Engineer: The target is an ArsR-family DNA-binding transcriptional regulator from Rhodococcus, possibly just one domain of it.

Target sequence: MPEQHTEIRRPSLPLADVLKALGDPTRLEIIRQMSVDGEVACTTLEKTLHVSKATISYHIKTLHNVDLVTIRKEGRFYFYALRADALEAYVPGFSAHLRTLPRI

Starting nanobody, numbered sequentially rather than by an antibody scheme: QVQLVESGGGLVQPGGSLRLSCAASGISISDYTVGWYRQAPGKQRELVARSTSKGILRYADSVKGRFTISRDNDKSTVYLQMNSLKPEDTAVYYCNIQIIEVDDVYYDQSWGQGTQVTVSS

Structure prediction before any mutation:
Amino acid sequence: MPEQHTEIRRPSLPLADVLKALGDPTRLEIIRQMSVDGEVACTTLEKTLHVSKATISYHIKTLHNVDLVTIRKEGRFYFYALRADALEAYVPGFSAHLRTLPRI
Amino acid sequence: QVQLVESGGGLVQPGGSLRLSCAASGISISDYTVGWYRQAPGKQRELVARSTSKGILRYADSVKGRFTISRDNDKSTVYLQMNSLKPEDTAVYYCNIQIIEVDDVYYDQSWGQGTQVTVSS
């Protein structure tokens, strides 16, 4: 597809993009924590994943780009929540299954 | 600084069409989620349509099949084509961009001033 100049972006194949976004162990663990706890702070993920805040921000942007998470800013703190309805619509039963798996 | 300026609102009869535009300055929109929200008098602001940087689209149920969001990244402009307009679509329409900068660990939203859409016989 030509994407060089003034073209209106065509809809992508959403399932494939969603599956690519799910295909990472760190992102799966982030989703698992959100599905268990609801809203999860960036500082909590920093502690439980043992990665930098910038690494968390990268993974959140990847999930946000496929419309799977919402972000809430409260002062200098960030909180992330799963759009569970969106994930369920693409992959029924996925978040429930993740909750049964060992932590990554 | 980031500024969003909406245009294209107005008065239109039921069944008519309008195309809203949102020009972004001070930012390239290519890496960000963009969207349209609306607020009728006495009501909460609600999502109308949004487009992620990957082109994943979401619409409010009340507008599916009638409204189309699009973007032109080269012009940093977001559009909302509104067809088959109904009186219930009367609202102020706001353009939105969700800014996520990974290296700075930064998230914020930017909003336009809004443009009035009135659907009345």

Analyst: Every structure and change in binding here is a computed prediction, not a measurement.

Engineer: The nanobody's Arg58, in CDR2, forms a salt bridge with target Asp67 and rests against the like-charged target Arg83. I only have budget for mutants predicted to improve binding. Does Arg58 to Pro qualify?

Analyst: It doesn't; predicted binding goes down. Proline makes no lasting contact and the nanobody shifts, with its Leu57 meeting target Leu13 and Asp67 while its Ile56 leaves target Val66. Losing the salt bridge probably contributes. The starting design remains the baseline.

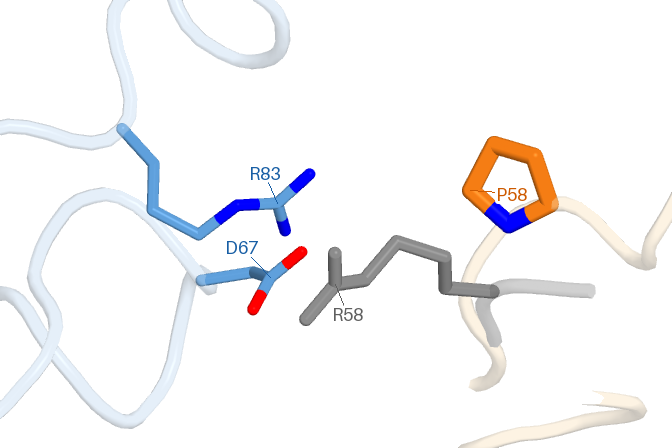
Arg58 to Pro near target Asp67 and Arg83, with the old side chain gray, the new one orange and target residues blue. Dashes in these pictures mark polar contacts in a single prediction; some don't hold up in repeat predictions, and the text doesn't count them.

Engineer: If that same Asp67 partner were changed Arg58 to Lys, would binding suffer?

Analyst: Yes, predicted binding suffers badly, and no reliable pose emerges. Positive charge alone seems insufficient, so arginine's reach and flat guanidinium group may matter. Why lysine does worse than proline is unclear.

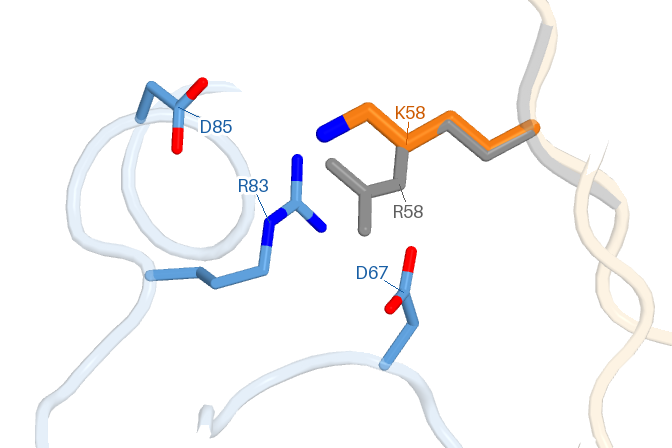
Arg58 to Lys, overlaid on the baseline's pose, with target Asp67, Arg83 and Asp85.

Engineer: In CDR3, Tyr107 lies against target Ile71 and Tyr78, with a backbone hydrogen bond to the latter. Is Tyr107 to Asn harmful or helpful?

Analyst: Very harmful, by prediction. Asparagine keeps those partners and the backbone bond, though the binder's Arg58 slips off target Arg83. A small polar amide probably covers these hydrophobic strand residues much less well than a ring.

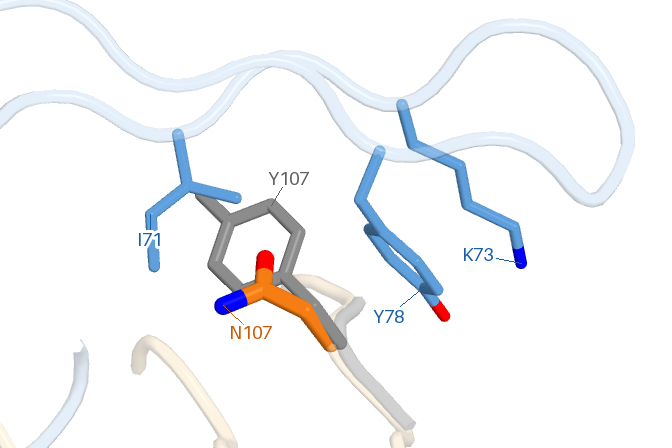
Tyr107 to Asn with target Ile71, Lys73 and Tyr78.

Engineer: Its neighbor Tyr106 only grazes target Tyr78. How does Tyr106 to Phe fare against the baseline?

Analyst: About equally in the model. Phenylalanine just brushes target Lys73 and Tyr78, so the hydroxyl appears dispensable. The baseline keeps its tyrosine.

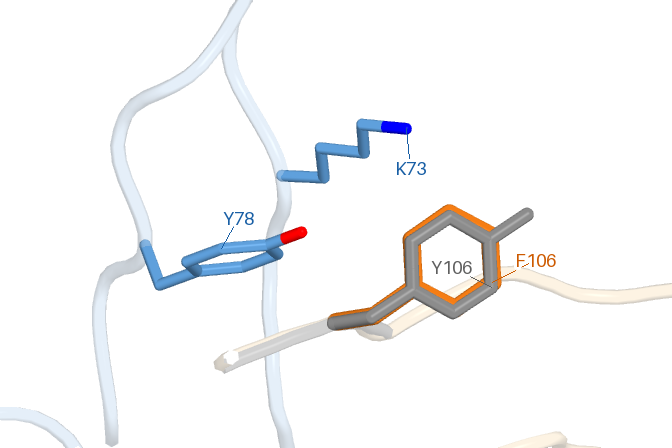
Tyr106 to Phe with target Lys73 and Tyr78.

Engineer: Lys54 in CDR2 leans on target Asn65. True or false: Lys54 to Ile would favor binding.

Analyst: True, as predicted, and this mutant becomes the baseline. Isoleucine touches target Asp17 as well as Asn65, and the binder's Ile56 picks up target Pro14. A compact hydrophobic side chain may settle against these helices better than flexible lysine, even beside an acid.

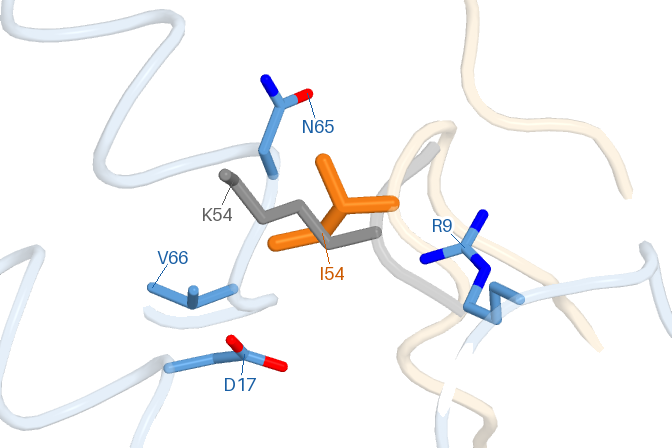
Lys54 to Ile with target Arg9, Asp17, Asn65 and Val66.

Engineer: Return to the binder's Tyr107, lying on target Ile71 and Tyr78. Would Tyr107 to Glu make a stronger or weaker binder?

Analyst: A much weaker one is predicted, with no dependable pose. As with asparagine, the ring is gone, and burying a charge on that hydrophobic patch would probably be costly.

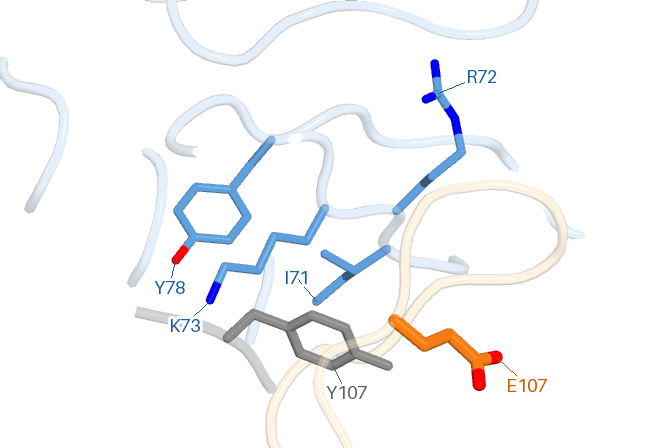
Tyr107 to Glu, overlaid on the baseline's pose, with target Ile71, Arg72, Lys73 and Tyr78.

Engineer: The binder's Arg58 still pairs with target Asp67 and touches Arg83. Does Arg58 to Ser qualify as an improvement?

Analyst: It doesn't; predicted binding falls. Serine hydrogen-bonds to Asp67, while the binder's Arg50 ends up near the like-charged Arg83. A neutral hydrogen bond apparently cannot replace arginine's salt bridge and packing.

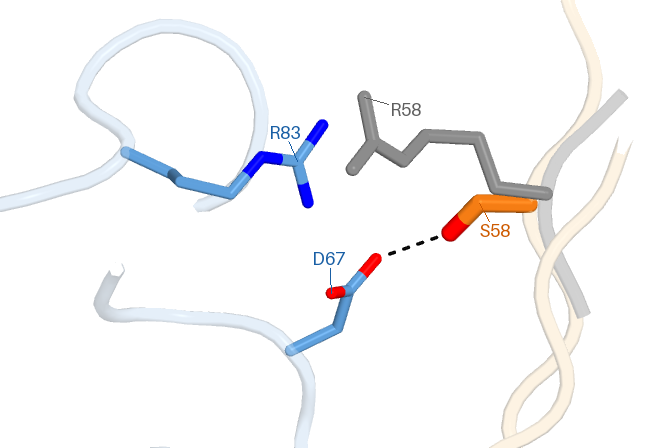
Arg58 to Ser with target Asp67 and Arg83.

Engineer: Val105 in CDR3 contacts target Lys53, Ala54 and Tyr78, and its backbone hydrogen-bonds to Tyr78. Would binding suffer with Val105 to Pro?

Analyst: Yes, severely in the prediction, which finds no convincing pose. Proline lacks an amide hydrogen and restricts the backbone, so it may disrupt the loop's pairing with the target strand.

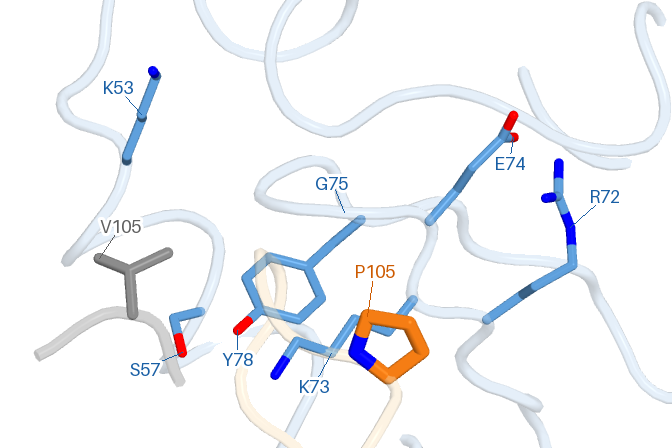
Val105 to Pro, overlaid on the baseline's pose, with target residues including Lys53, Ser57 and Tyr78.

Engineer: Thr33 in CDR1 rests on target His64. Is Thr33 to Ala helpful or harmful?

Analyst: Neither; it is predicted to be roughly neutral, so threonine stays. Alanine hardly reaches His64, but the binder's Arg50 gains a hydrogen bond to it, while its Ile56 loses target Pro14. The threonine contact seems minor or easily compensated.

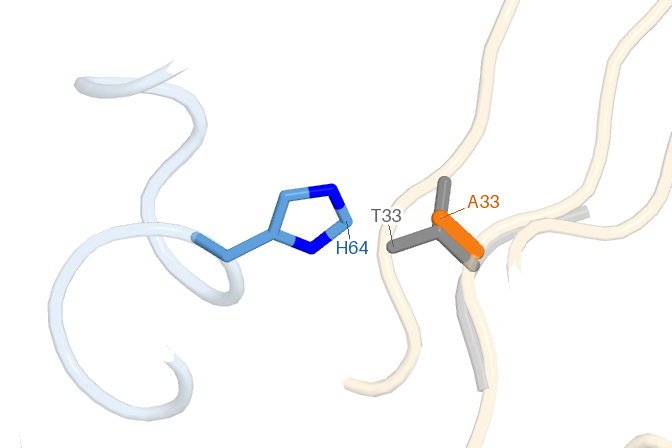
Thr33 to Ala with target His64.

Engineer: Ile100 in CDR3 sits against target Lys61, His64 and Ile71, with a backbone hydrogen bond to Lys61. How does Ile100 to Phe compare with the baseline?

Analyst: It fares better in the prediction and is carried forward alongside Ile54. Phenylalanine keeps those contacts and also reaches target Ile60. The binder's Val102 gains a backbone hydrogen bond to target Ser57, though its Thr33 leaves His64. The larger ring likely fills the space between helix and strand more completely.

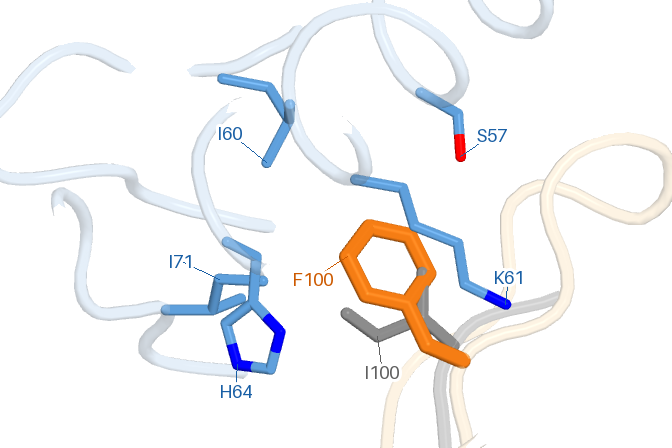
Ile100 to Phe with target Ser57, Ile60, Lys61, His64 and Ile71.

Engineer: In this baseline, the binder's Ile54 touches target Asp17 and Asn65, and its backbone hydrogen-bonds to target Arg9. True or false: Ile54 to Ser would favor binding.

Analyst: False; it is predicted to disfavor binding. Serine bonds to the backbone of Asn65 but gives up the other contacts, and the binder's Arg58 stops touching target Arg83. With isoleucine ahead of both lysine and serine, nonpolar bulk seems to count here.

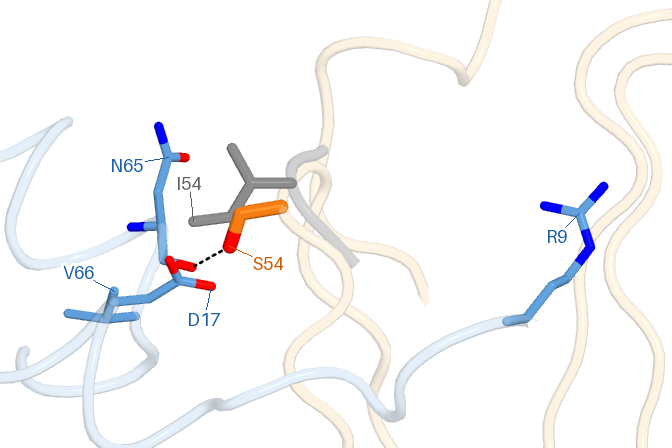
Ile54 to Ser with target Arg9, Asp17, Asn65 and Val66.

Engineer: Gln98 in CDR3 rests on target His64 and hydrogen-bonds to it. Is Gln98 to Glu a stronger or weaker binder?

Analyst: Stronger, as computed, so Glu98 joins the baseline. It keeps both interactions, and the binder's Arg50 also hydrogen-bonds to His64. That extra bond appeared with Ala33 too, without benefit, so the likelier reason is that a carboxylate accepts histidine's hydrogen bond better than an amide does.

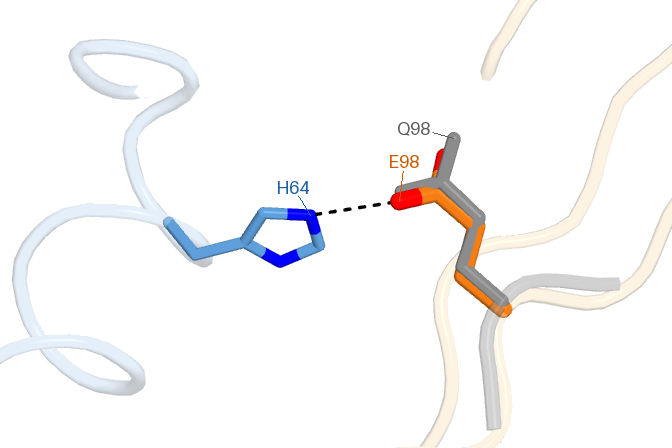
Gln98 to Glu with target His64.

Engineer: Asp103 in CDR3 scarcely reaches target Ala54. Would Asp103 to Ala earn a place in my budget?

Analyst: It wouldn't; predicted binding is flat. Alanine is just as peripheral, suggesting that the charge does little for the interface.

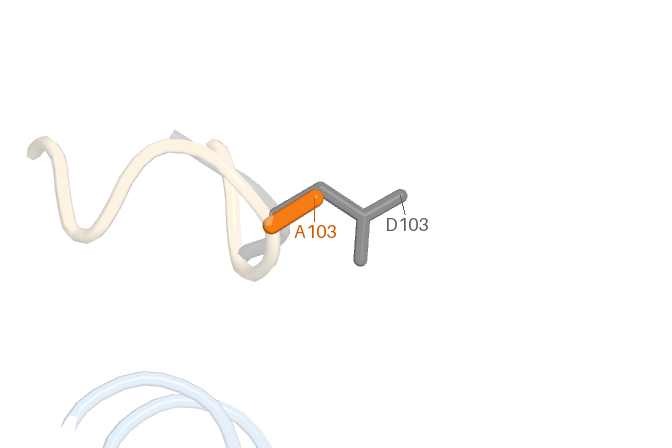
Asp103 to Ala, with no target residue close enough to draw.

Engineer: At that same marginal contact with target Ala54, would Asp103 to Ile make binding suffer?

Analyst: No, it is expected to hold steady. Isoleucine still only skims Ala54, although the binder's Val105 gains contact with target Ser57. This position seems too exposed for hydrophobic bulk to pay, and aspartate stays.

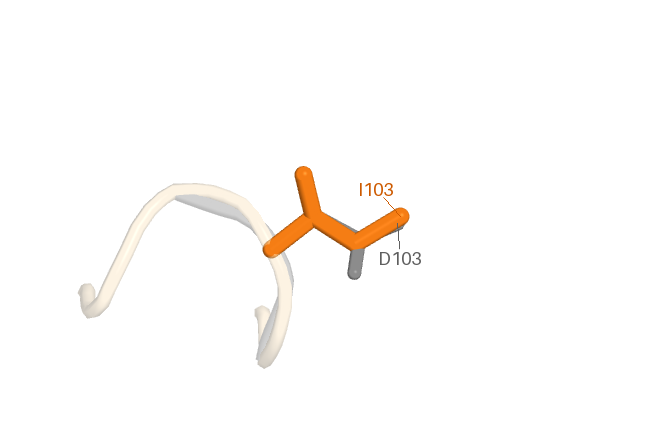
Asp103 to Ile, with no target residue near enough to show.

Engineer: The binder's Glu98 touches and hydrogen-bonds to target His64. Is Glu98 to Thr harmful or helpful?

Analyst: Strongly harmful in the model, which cannot place the nanobody with confidence. Glutamine and glutamate both reach His64, whereas threonine is probably too short to make that bond.

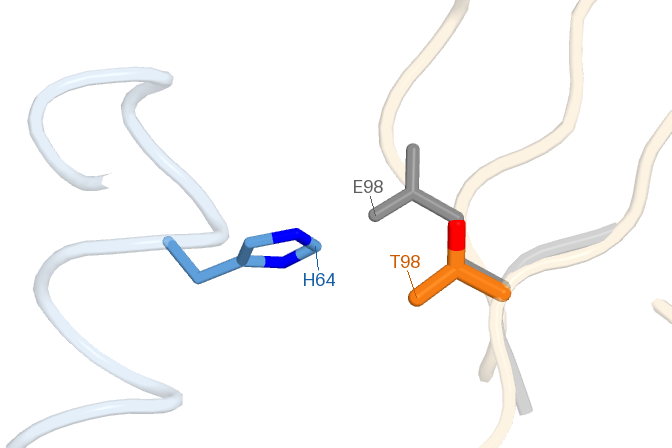
Glu98 to Thr, overlaid on the baseline's pose, with target His64.

Engineer: Ile56 in CDR2 nestles against target Pro14 and Val66. How does Ile56 to Met fare?

Analyst: About equally, by prediction, so it isn't adopted. Methionine covers the same two residues, and the binder's Val105 regains a contact with target Tyr78. A longer, unbranched hydrophobic side chain appears to serve just as well.

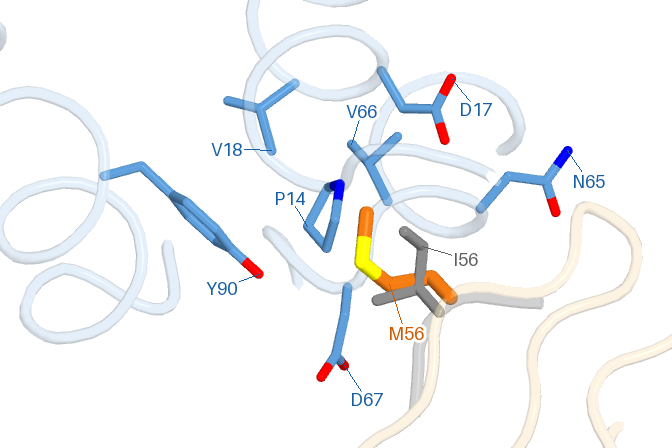
Ile56 to Met with target residues including Pro14, Val66 and Tyr90.

Engineer: True or false: at that same Pro14 and Val66 patch on the target, Ile56 to Val would favor binding.

Analyst: False; predicted binding is essentially unaffected, and isoleucine stays. Valine reaches both partners too, so the patch seems to accept nonpolar side chains of several sizes.

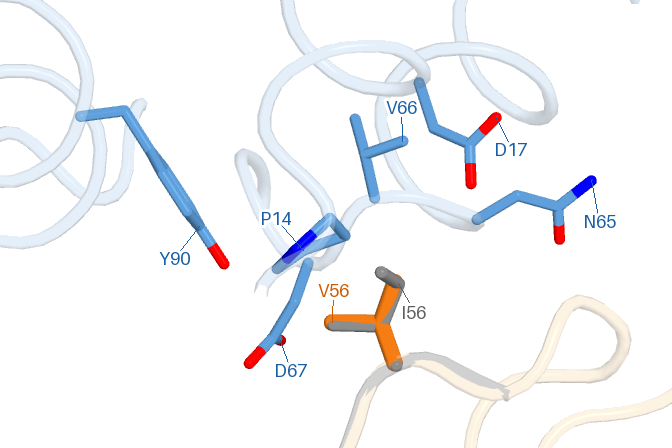
Ile56 to Val with target residues including Pro14, Val66 and Tyr90.

Engineer: Val102 in CDR3 lies along target Ser57, Tyr58 and Lys61. Would you call Val102 to Ser stronger or weaker?

Analyst: Neither; predicted binding is comparable, and the baseline stands. Serine keeps all three partners. Elsewhere in the binder, Val105 touches target Tyr78 and Asp31 loses a backbone hydrogen bond to target Lys61. This site apparently doesn't require a hydrophobic side chain.

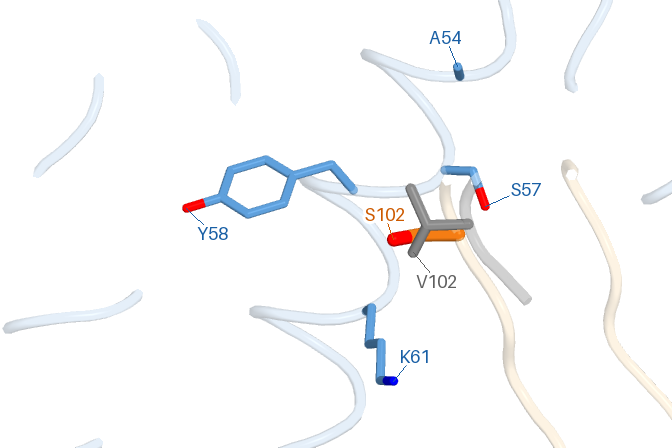
Val102 to Ser with target Ala54, Ser57, Tyr58 and Lys61.

Engineer: Which design comes out best overall?

Analyst: The one carrying three substitutions: Lys54 to Ile, Ile100 to Phe and Gln98 to Glu. It is predicted to bind far better than the start, with a confidently modelled interface.

Its sequence: QVQLVESGGGLVQPGGSLRLSCAASGISISDYTVGWYRQAPGKQRELVARSTSIGILRYADSVKGRFTISRDNDKSTVYLQMNSLKPEDTAVYYCNIEIFEVDDVYYDQSWGQGTQVTVSS

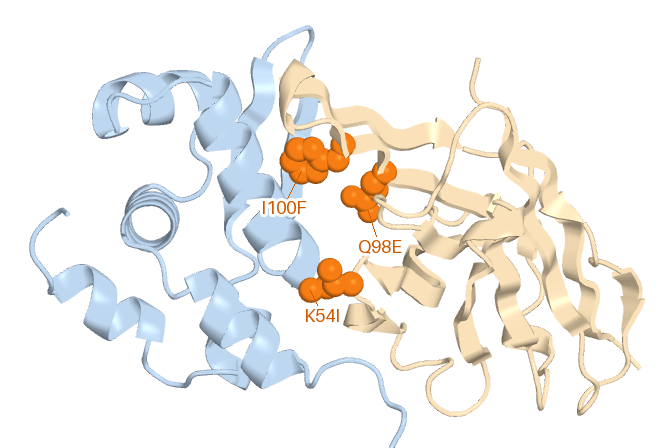
The whole final complex, with the target pale blue, the binder pale orange and the changed side chains as orange spheres.

Engineer: What does this target want from a binder?

Analyst: In CDR3, the predictions favor glutamate at 98 to meet target His64, phenylalanine at 100 to reach target Ile60 and Ile71, and tyrosine at 107 over target Ile71 and Tyr78. In CDR2, they favor isoleucine at 54 against target Asp17 and Asn65, and arginine at 58 for target Asp67. The modelled interface also includes salt bridges from the binder's Arg50 to target Asp67 and its Asp108 to target Lys73, though neither position was varied.

Binder position 56 accepts isoleucine, methionine or valine, and positions 33, 102, 103 and 106 tolerate the substitutions tried. The predictions argue against replacing Arg58, even with lysine, shortening Glu98 to threonine, trading Ile54 for a polar residue, putting proline at 105, or swapping the ring of Tyr107 for a smaller polar or acidic side chain.